# Editing a minibinder against a Knoellia ferric siderophore reductase domain protein

The surface this binder covers is a broad one, made of several helices, the exposed edge of a strand and nearby loops. It belongs to a ferric siderophore reductase C-terminal domain-containing protein from Knoellia, and the sequence shown may be just one domain. The binder has 68 residues, folded mainly into strands.

Target: MPLTSAFGFAEQWQDALTASHSRLYAVPSPPQVAAAFVLQHLLSIPAQVSAFAALSGPWQIDLGTLEDASISCDLAPGLYPQRLGFLSVQAAAPEVEERIAGARTAYRDLATAIAHGYPSPVKISSQQRFGMVEDLWEMALREARASVERLAAPAVERRSCCFIYALPGAHECAGCPRALTTG

Starting binder: MLAPYEAEATRTESPDGDIELRFVFLRPLDPDPDVWDLYLVMRLRLPADPSARRRASASWYREPRPPR

A model of the two together, with the target as the first chain:
Amino acid sequence: MPLTSAFGFAEQWQDALTASHSRLYAVPSPPQVAAAFVLQHLLSIPAQVSAFAALSGPWQIDLGTLEDASISCDLAPGLYPQRLGFLSVQAAAPEVEERIAGARTAYRDLATAIAHGYPSPVKISSQQRFGMVEDLWEMALREARASVERLAAPAVERRSCCFIYALPGAHECAGCPRALTTG
Amino acid sequence: MLAPYEAEATRTESPDGDIELRFVFLRPLDPDPDVWDLYLVMRLRLPADPSARRRASASWYREPRPPR
Repeated sequence: MPLTSAFGFAEQWQDALTASHSRLYAVPSPPQVAAAFVLQHLLSIPAQVSAFAALSGPWQIDLGTLEDASISCDLAPGLYPQRLGFLSVQAAAPEVEERIAGARTAYRDLATAIAHGYPSPVKISSQQRFGMVEDLWEMALREARASVERLAAPAVERRSCCFIYALPGAHECAGCPRALTTG
Repeated sequence: MLAPYEAEATRTESPDGDIELRFVFLRPLDPDPDVWDLYLVMRLRLPADPSARRRASASWYREPRPPR
């Protein structure tokens, strides 16, 4: 399914997650939680693919555009992305930092379109939407670097809140900005 | 409490010349507790020669936590 079709499905996806979270935690889940998670899923797909390919070898993934049929995803029964469709590949620069820079540019071009166009029945500020764009790249990049070095990836200091703390018994995301401001 | 990310990577070459990269994460980013015990696995399939202009694919799935 093209990503623009996922936007048409976004409200149903958010409603299903809100119902699931409310059932799991035995309280009404704030709609901000599901709205943040759906956007996070949509951004993590291109971030992971681009960063891991760049760190692992001489590949650059062509993610295409938001309207392009070359990028699509299927949902697993647990309401999370399962498969990214067939993608074009081209040779990347031999220097790893140059490959990473190219991959980041391709990711940010698509991710900013996703974050900008993402429909939400609750307000998600521009700061949070574009903070997630940066956070998801940095998380994917750190994971990719750690996988090459065979080390545990450290938590990323996030610019955006996932709102998971609003659920009883849940804990803040790794690197949550609320944890950074309690100093 | 959510654990830090951990990543393991393996690389294999298929008989048809594609490279398969398999990455295993501990990924507790979902509030559904039924998925907290599962590793997230990302599989990238890439052409060994990127100039061949062949397609790549990516998939994600969950695996039970392996015994230590």

All structures here are predicted, and the effect of each edit is inferred from those predictions rather than measured. Each trial edits the binder and is compared with the parent, the best design up to that point.

## Trial 1: L to S at position 44

Binder L44, on the third strand, rests against V49, F52 and A53 of a target helix. With serine there, the design ranks far lower and is dropped. No reliable binding arrangement emerges, probably because a small hydroxyl side chain leaves this hydrophobic patch uncovered.

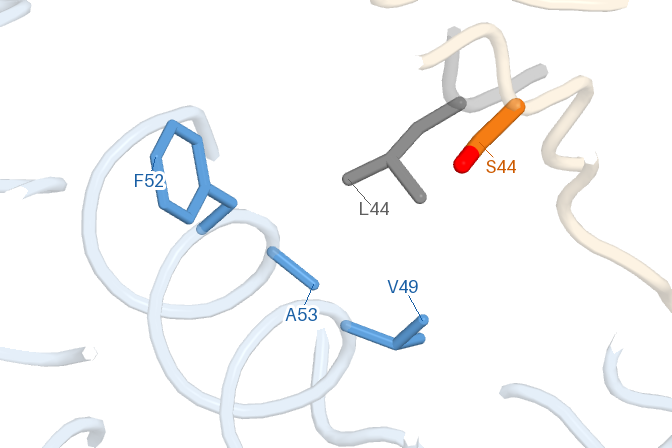
L to S at position 44 beside target V49, F52 and A53, with the old side chain gray, the new one orange and target residues blue. Throughout, dashed lines are the polar contacts of just the one model drawn; the discussion ignores those that don't recur across predictions.

## Trial 2: L to Q at position 44

The same leucine over target V49, F52 and A53 now becomes glutamine. This is predicted to destabilize the complex greatly, and the parent stays. The binder again has no dependable placement. Glutamine restores length but is polar, so the two trials together suggest a need for nonpolar bulk.

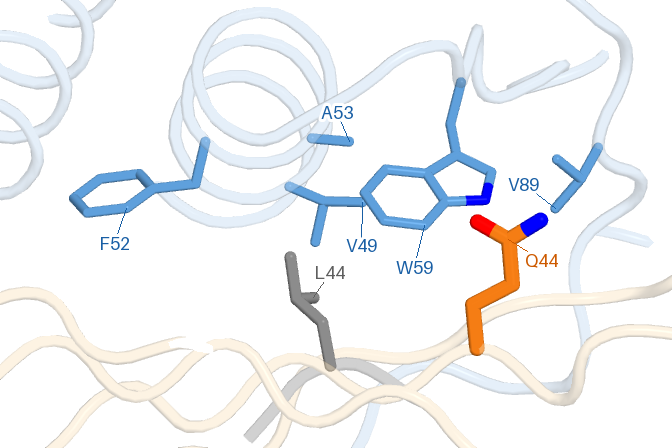
L to Q at position 44, laid onto the parent's pose, near target V49, F52, A53, W59 and V89.

## Trial 3: F to L at position 23, P to F at position 47

Binder F23 touches target F52 and S147. Binder P47 touches target V89 and hydrogen-bonds through its backbone to W59. The pair is predicted to bind far worse and is discarded. Docking becomes uncertain; the loss of an aromatic ring, crowding at position 47, or both could be responsible.

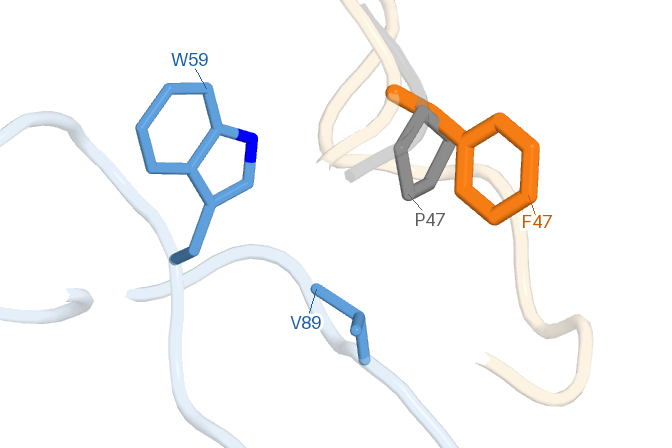
P to F at position 47, with target W59 and V89.

## Trial 4: I to V at position 19, L to A at position 46

Binder I19 and L46, on the second and third strands, both lean on target W59. Shortening them is expected to hurt badly, so neither edit is kept. The model cannot place the binder with confidence. Less of the tryptophan's broad ring is probably buried, though this trial cannot divide the blame.

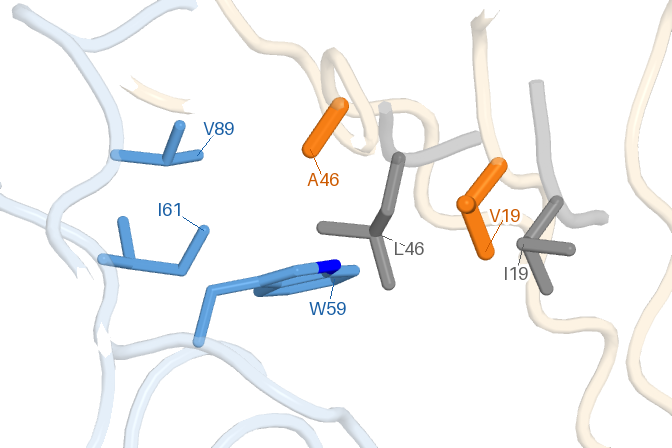
L to A at position 46 and I to V at position 19, with target W59, I61 and V89.

## Trial 5: P to A at position 47

Binder P47 contributes a backbone hydrogen bond to target W59 and a contact with V89. The alanine variant ranks lower, leaving the parent in place. The hydrogen bond survives, but the V89 contact goes, and the shifted binder loses the salt bridge from its R27 to target E143. Proline likely supplies both packing and backbone rigidity.

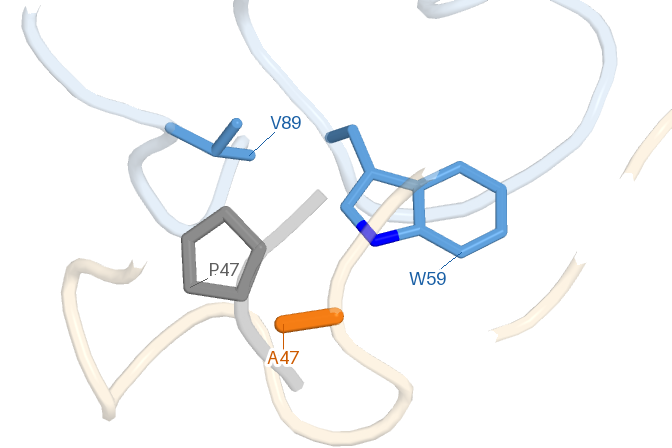
P to A at position 47, beside target W59 and V89.

## Trial 6: E to M at position 6, D to E at position 32, R to M at position 62

Among these binder loop residues, E6 has no stable partner, D32 touches target L24, and R62 touches target Y80. The ranking is essentially unchanged, and the edits are not adopted. Neither methionine settles on the target, and E32 only grazes L24. These peripheral contacts appear to matter little, unless the edits offset one another.

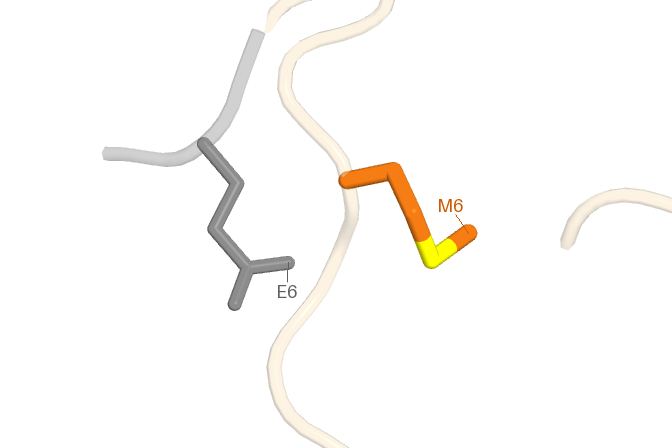
E to M at position 6, with the parent laid onto the new pose and no target residue close enough to draw.

## Trial 7: P to E at position 50

Binder P50 sits in a loop against target P58, W59 and A91. Glutamate is predicted to weaken binding sharply and is rejected. No trustworthy pose remains. A charge probably suits these nonpolar neighbours poorly, and the loop also loses proline's stiffness.

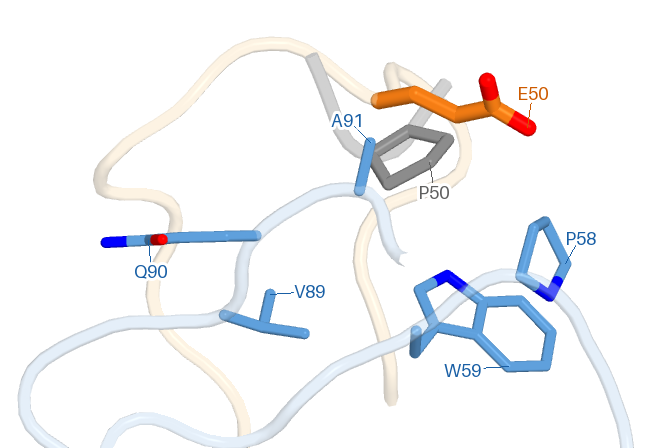
P to E at position 50, among target P58, W59, V89, Q90 and A91.

## Trial 8: F to W at position 23, P to D at position 50, R to A at position 55

Binder F23 meets target F52 and S147, P50 meets target P58, W59 and A91, and R55 meets target F86. Together the edits rank far lower, and the parent stands. The binder's position is unresolved. Aspartate may repeat the problem of glutamate in trial 7, but the larger ring and shortened arginine could also contribute.

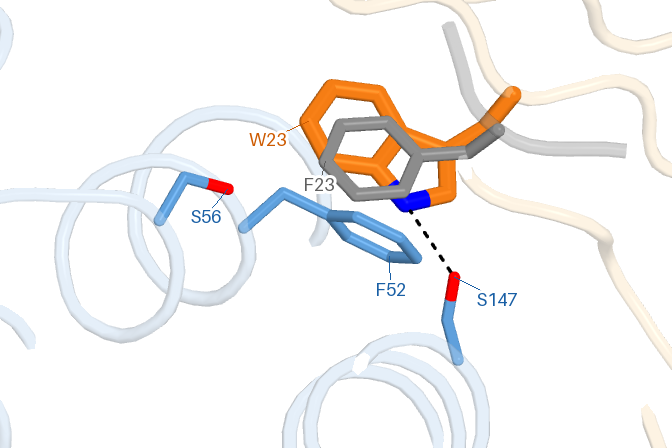
F to W at position 23, with target F52, S56 and S147.

## Trial 9: M to R at position 1, L to D at position 29

Binder M1 has no lasting contact, and L29, in the loop after the second strand, brushes target F37. This pair is predicted to stabilize the complex and becomes the parent. R1 stays unengaged and D29 only skims target C173, but the binder shifts, bringing its A56 and A58 against target F86. The edited residues' own contacts do not explain the gain.

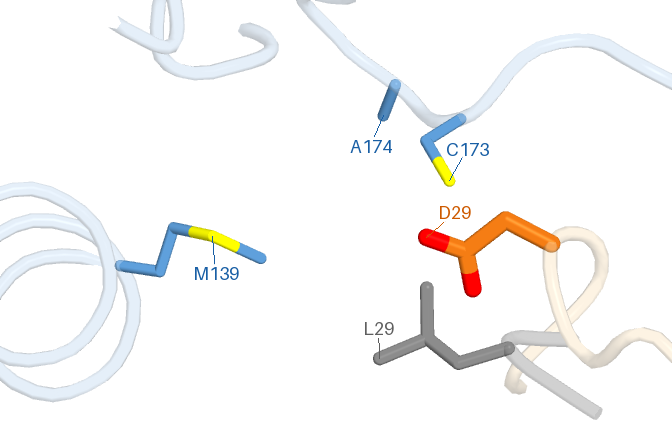
L to D at position 29, near target M139, C173 and A174.

## Trial 10: A to G at position 7, E to S at position 8

Binder A7 and E8, where the first strand begins, both lie at the fringe of target R150. The edits leave predicted binding about the same and are not carried forward. G7 gains a backbone hydrogen bond to R150, while the binder moves and its A56 and A58 lose their packing against target F86. These changes may roughly cancel.

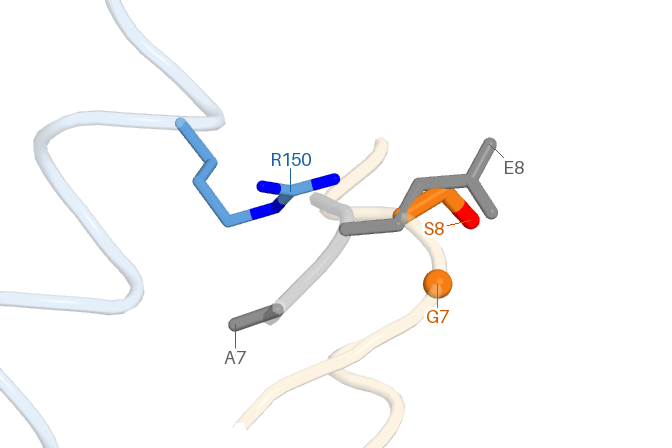
A to G at position 7 and E to S at position 8 near target R150, with the parent laid onto the new pose.

## Trial 11: A to M at position 9

Binder A9, on the first strand, makes only glancing contact with target S147. Methionine is predicted to bind better, and this design takes over as parent. In a shifted pose, M9 reaches target V148 and forms a backbone-to-backbone hydrogen bond with S147. Binder F23 also gains V148. The longer nonpolar side chain probably helps seat this edge against the target helix.

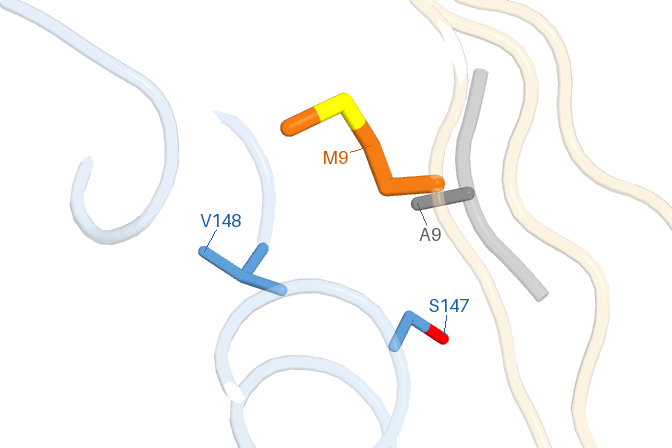
A to M at position 9, with target S147 and V148.

## Trial 12: P to F at position 31

In the current parent, binder loop residue P31 lies against target F37 and C162. Phenylalanine is expected to hurt and is set aside. F31 touches target H21 and hydrogen-bonds through its backbone to Y25, but the binder shifts and its M9 and F23 lose target V148. Accommodating the large ring may pull other parts of the interface away.

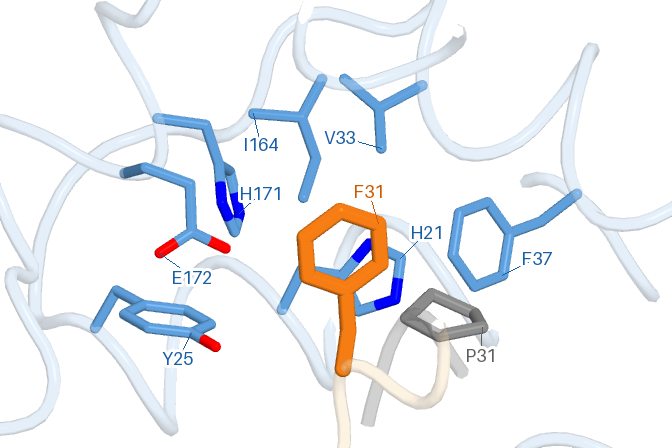
P to F at position 31, with the parent laid onto the new pose, near target H21, Y25, F37 and I164.

## Trial 13: L to A at position 46

Binder L46, which rests on target W59, is now shortened alone. The design ranks far lower and goes no further. It has no convincing pose, so on this parent the edit is enough to reproduce the outcome of trial 4. Alanine is presumably too short to cover the tryptophan.

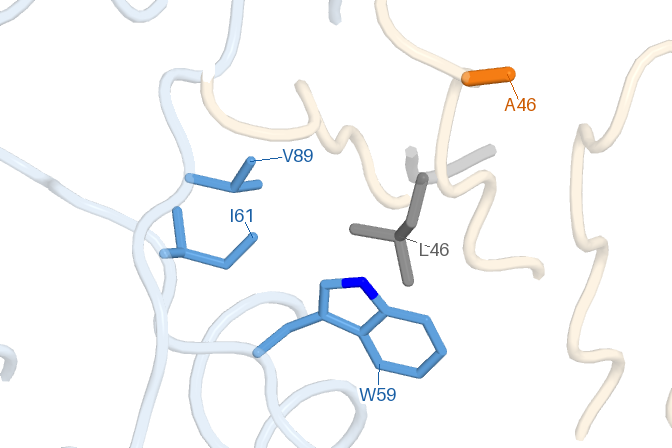
L to A at position 46, laid onto the parent's pose, with target W59, I61 and V89.

## Trial 14: D to L at position 29

In this parent, binder D29 forms a salt bridge with target R142, touches A155 and makes a backbone hydrogen bond to R158, though it also lies near the like-charged E143. Restoring leucine is predicted to destabilize the complex, so aspartate stays. L29 merely brushes target F37, and binder M9 loses its hold on target S147 and V148. This reversal suggests that the polar side chain contributed to the gain in trial 9.

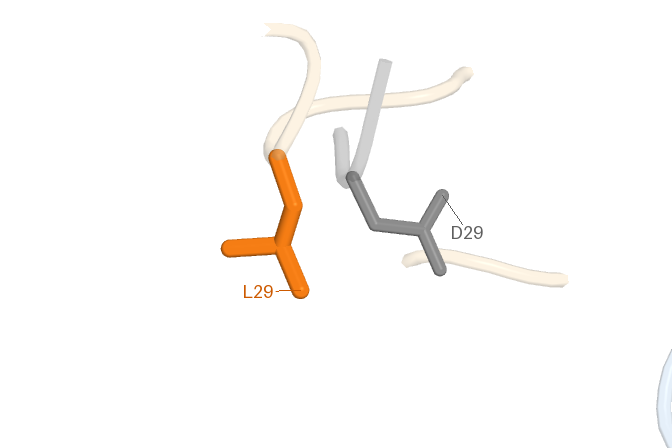
D to L at position 29, with the parent laid onto the new pose and no target residue near enough to draw.

## Trial 15: L to G at position 2, M to E at position 42, L to I at position 44

Binder L2 has no regular partner, while M42 covers target Q48 and F52, and L44 covers target V49, F52 and A53. The combination is predicted to bind worse and is not kept. G2 remains free, and E42 and I44 only graze the helix. Charge at position 42 or altered branching at 44 could loosen the packing, but neither is isolated.

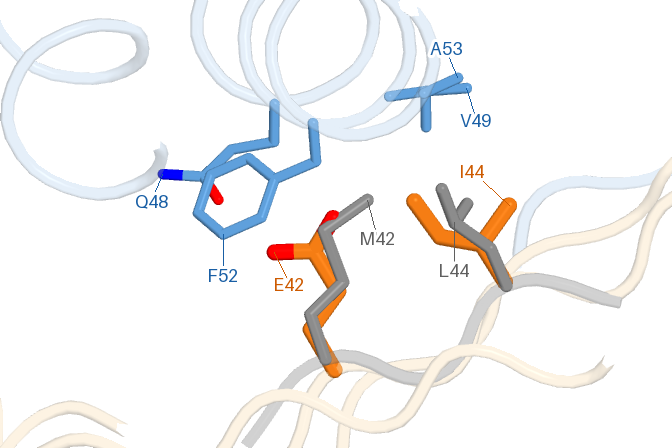
L to I at position 44 and M to E at position 42, over target Q48, V49, F52 and A53.

## Trial 16: Y to G at position 5, A to G at position 7, E to S at position 8

Binder Y5 now has no consistent contact, A7 touches target A146, and E8 just reaches target S147. The design ranks higher and becomes the parent. The new residues only skim the target helix, and binder M9 loses target V148. Farther along, binder R27 packs against target E143, while D29 meets target C173 and hydrogen-bonds to the backbone of A174.

A smaller, more flexible N-terminal segment may let that loop settle. The edits at 7 and 8 were neutral in trial 10, but the parent differed, so position 5 cannot take sole credit.

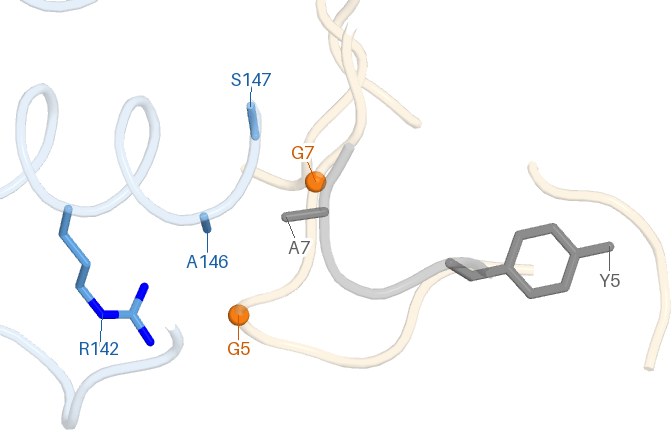
A to G at position 7 and Y to G at position 5, with target R142, A146 and S147.

## Trial 17: P to F at position 31, M to L at position 42

Binder P31 now nestles among target H21, F37, I164 and L167, with a backbone hydrogen bond to Y25. Binder M42 covers target Q48 and F52. The edits are expected to hurt, and the parent is retained. F31 leaves its pocket and only brushes target M139 and A174, while L42 keeps F52 but loses Q48. As in trial 12, phenylalanine may fit the loop poorly, although leucine could share responsibility.

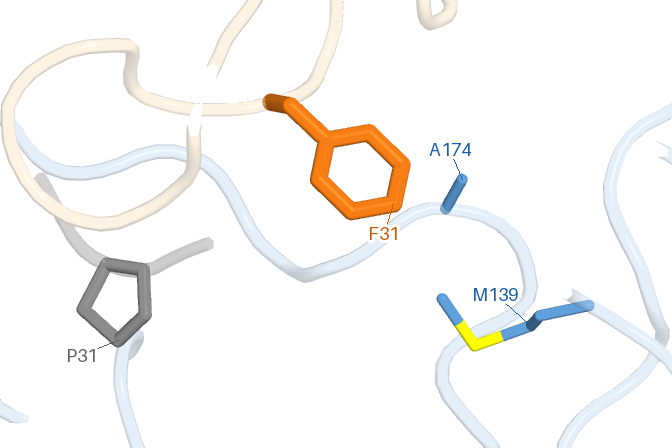
P to F at position 31 near target M139 and A174, with the parent laid onto the new pose.

## Trial 18: F to Y at position 25

Binder F25, on the second strand, touches target F52 and E143. Tyrosine ranks lower and is not adopted. It hydrogen-bonds to target R142 and touches E143 and A146, but leaves F52, and binder D29 loses target C173 and A174. The new hydrogen bond apparently does not repay the lost aromatic packing and loop contacts.

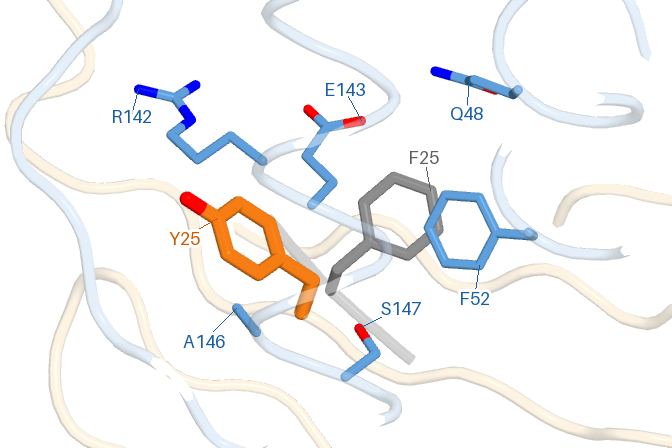
F to Y at position 25, with target F52, R142, E143 and A146.

## The final design

The best design is that of trial 16, which also carries the edits from trials 9 and 11. It ranks far higher than the start, and its interface is predicted with confidence.

Final binder: RLAPGEGSMTRTESPDGDIELRFVFLRPDDPDPDVWDLYLVMRLRLPADPSARRRASASWYREPRPPR

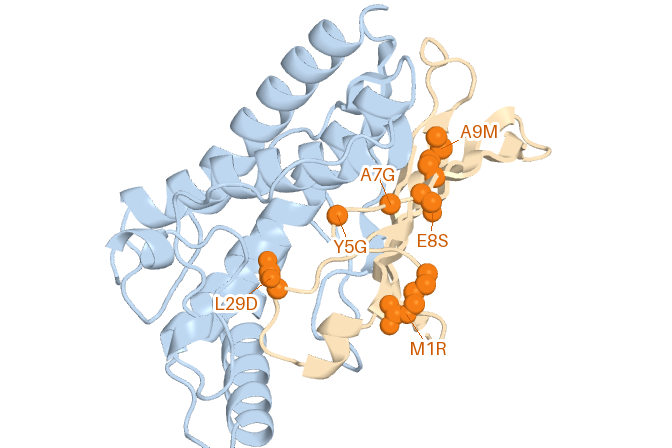
The whole final complex, with the target pale blue, the binder pale orange and side chains that differ from the start as orange spheres.

## What this target wants from a binder

The predictions favor a hydrophobic core on the binder's strands. L44 covers target V49, F52 and A53, flanked by M42, F23 and F25, which all meet target F52. Binder L46 covers target W59 alongside I19 and L21. Polar residues at 44, alanine at 46 and tyrosine at 25 are all disfavored.

Proline is preferred to the replacements tried at binder positions 31, 47 and 50. Bulky rings at 31 and acidic residues at 50 look best avoided. Binder A56, A58 and W60 pair their backbones with target L87, L84 and Q82, and W60 also packs against target I45 and V49, though none of those binder positions was edited.

Toward the rim, the predictions favor aspartate over leucine at binder position 29, near the salt bridge between binder R27 and target E143. They also favor methionine at 9, although its packing against target V148 does not persist, and small residues at 5, 7 and 8 as a group.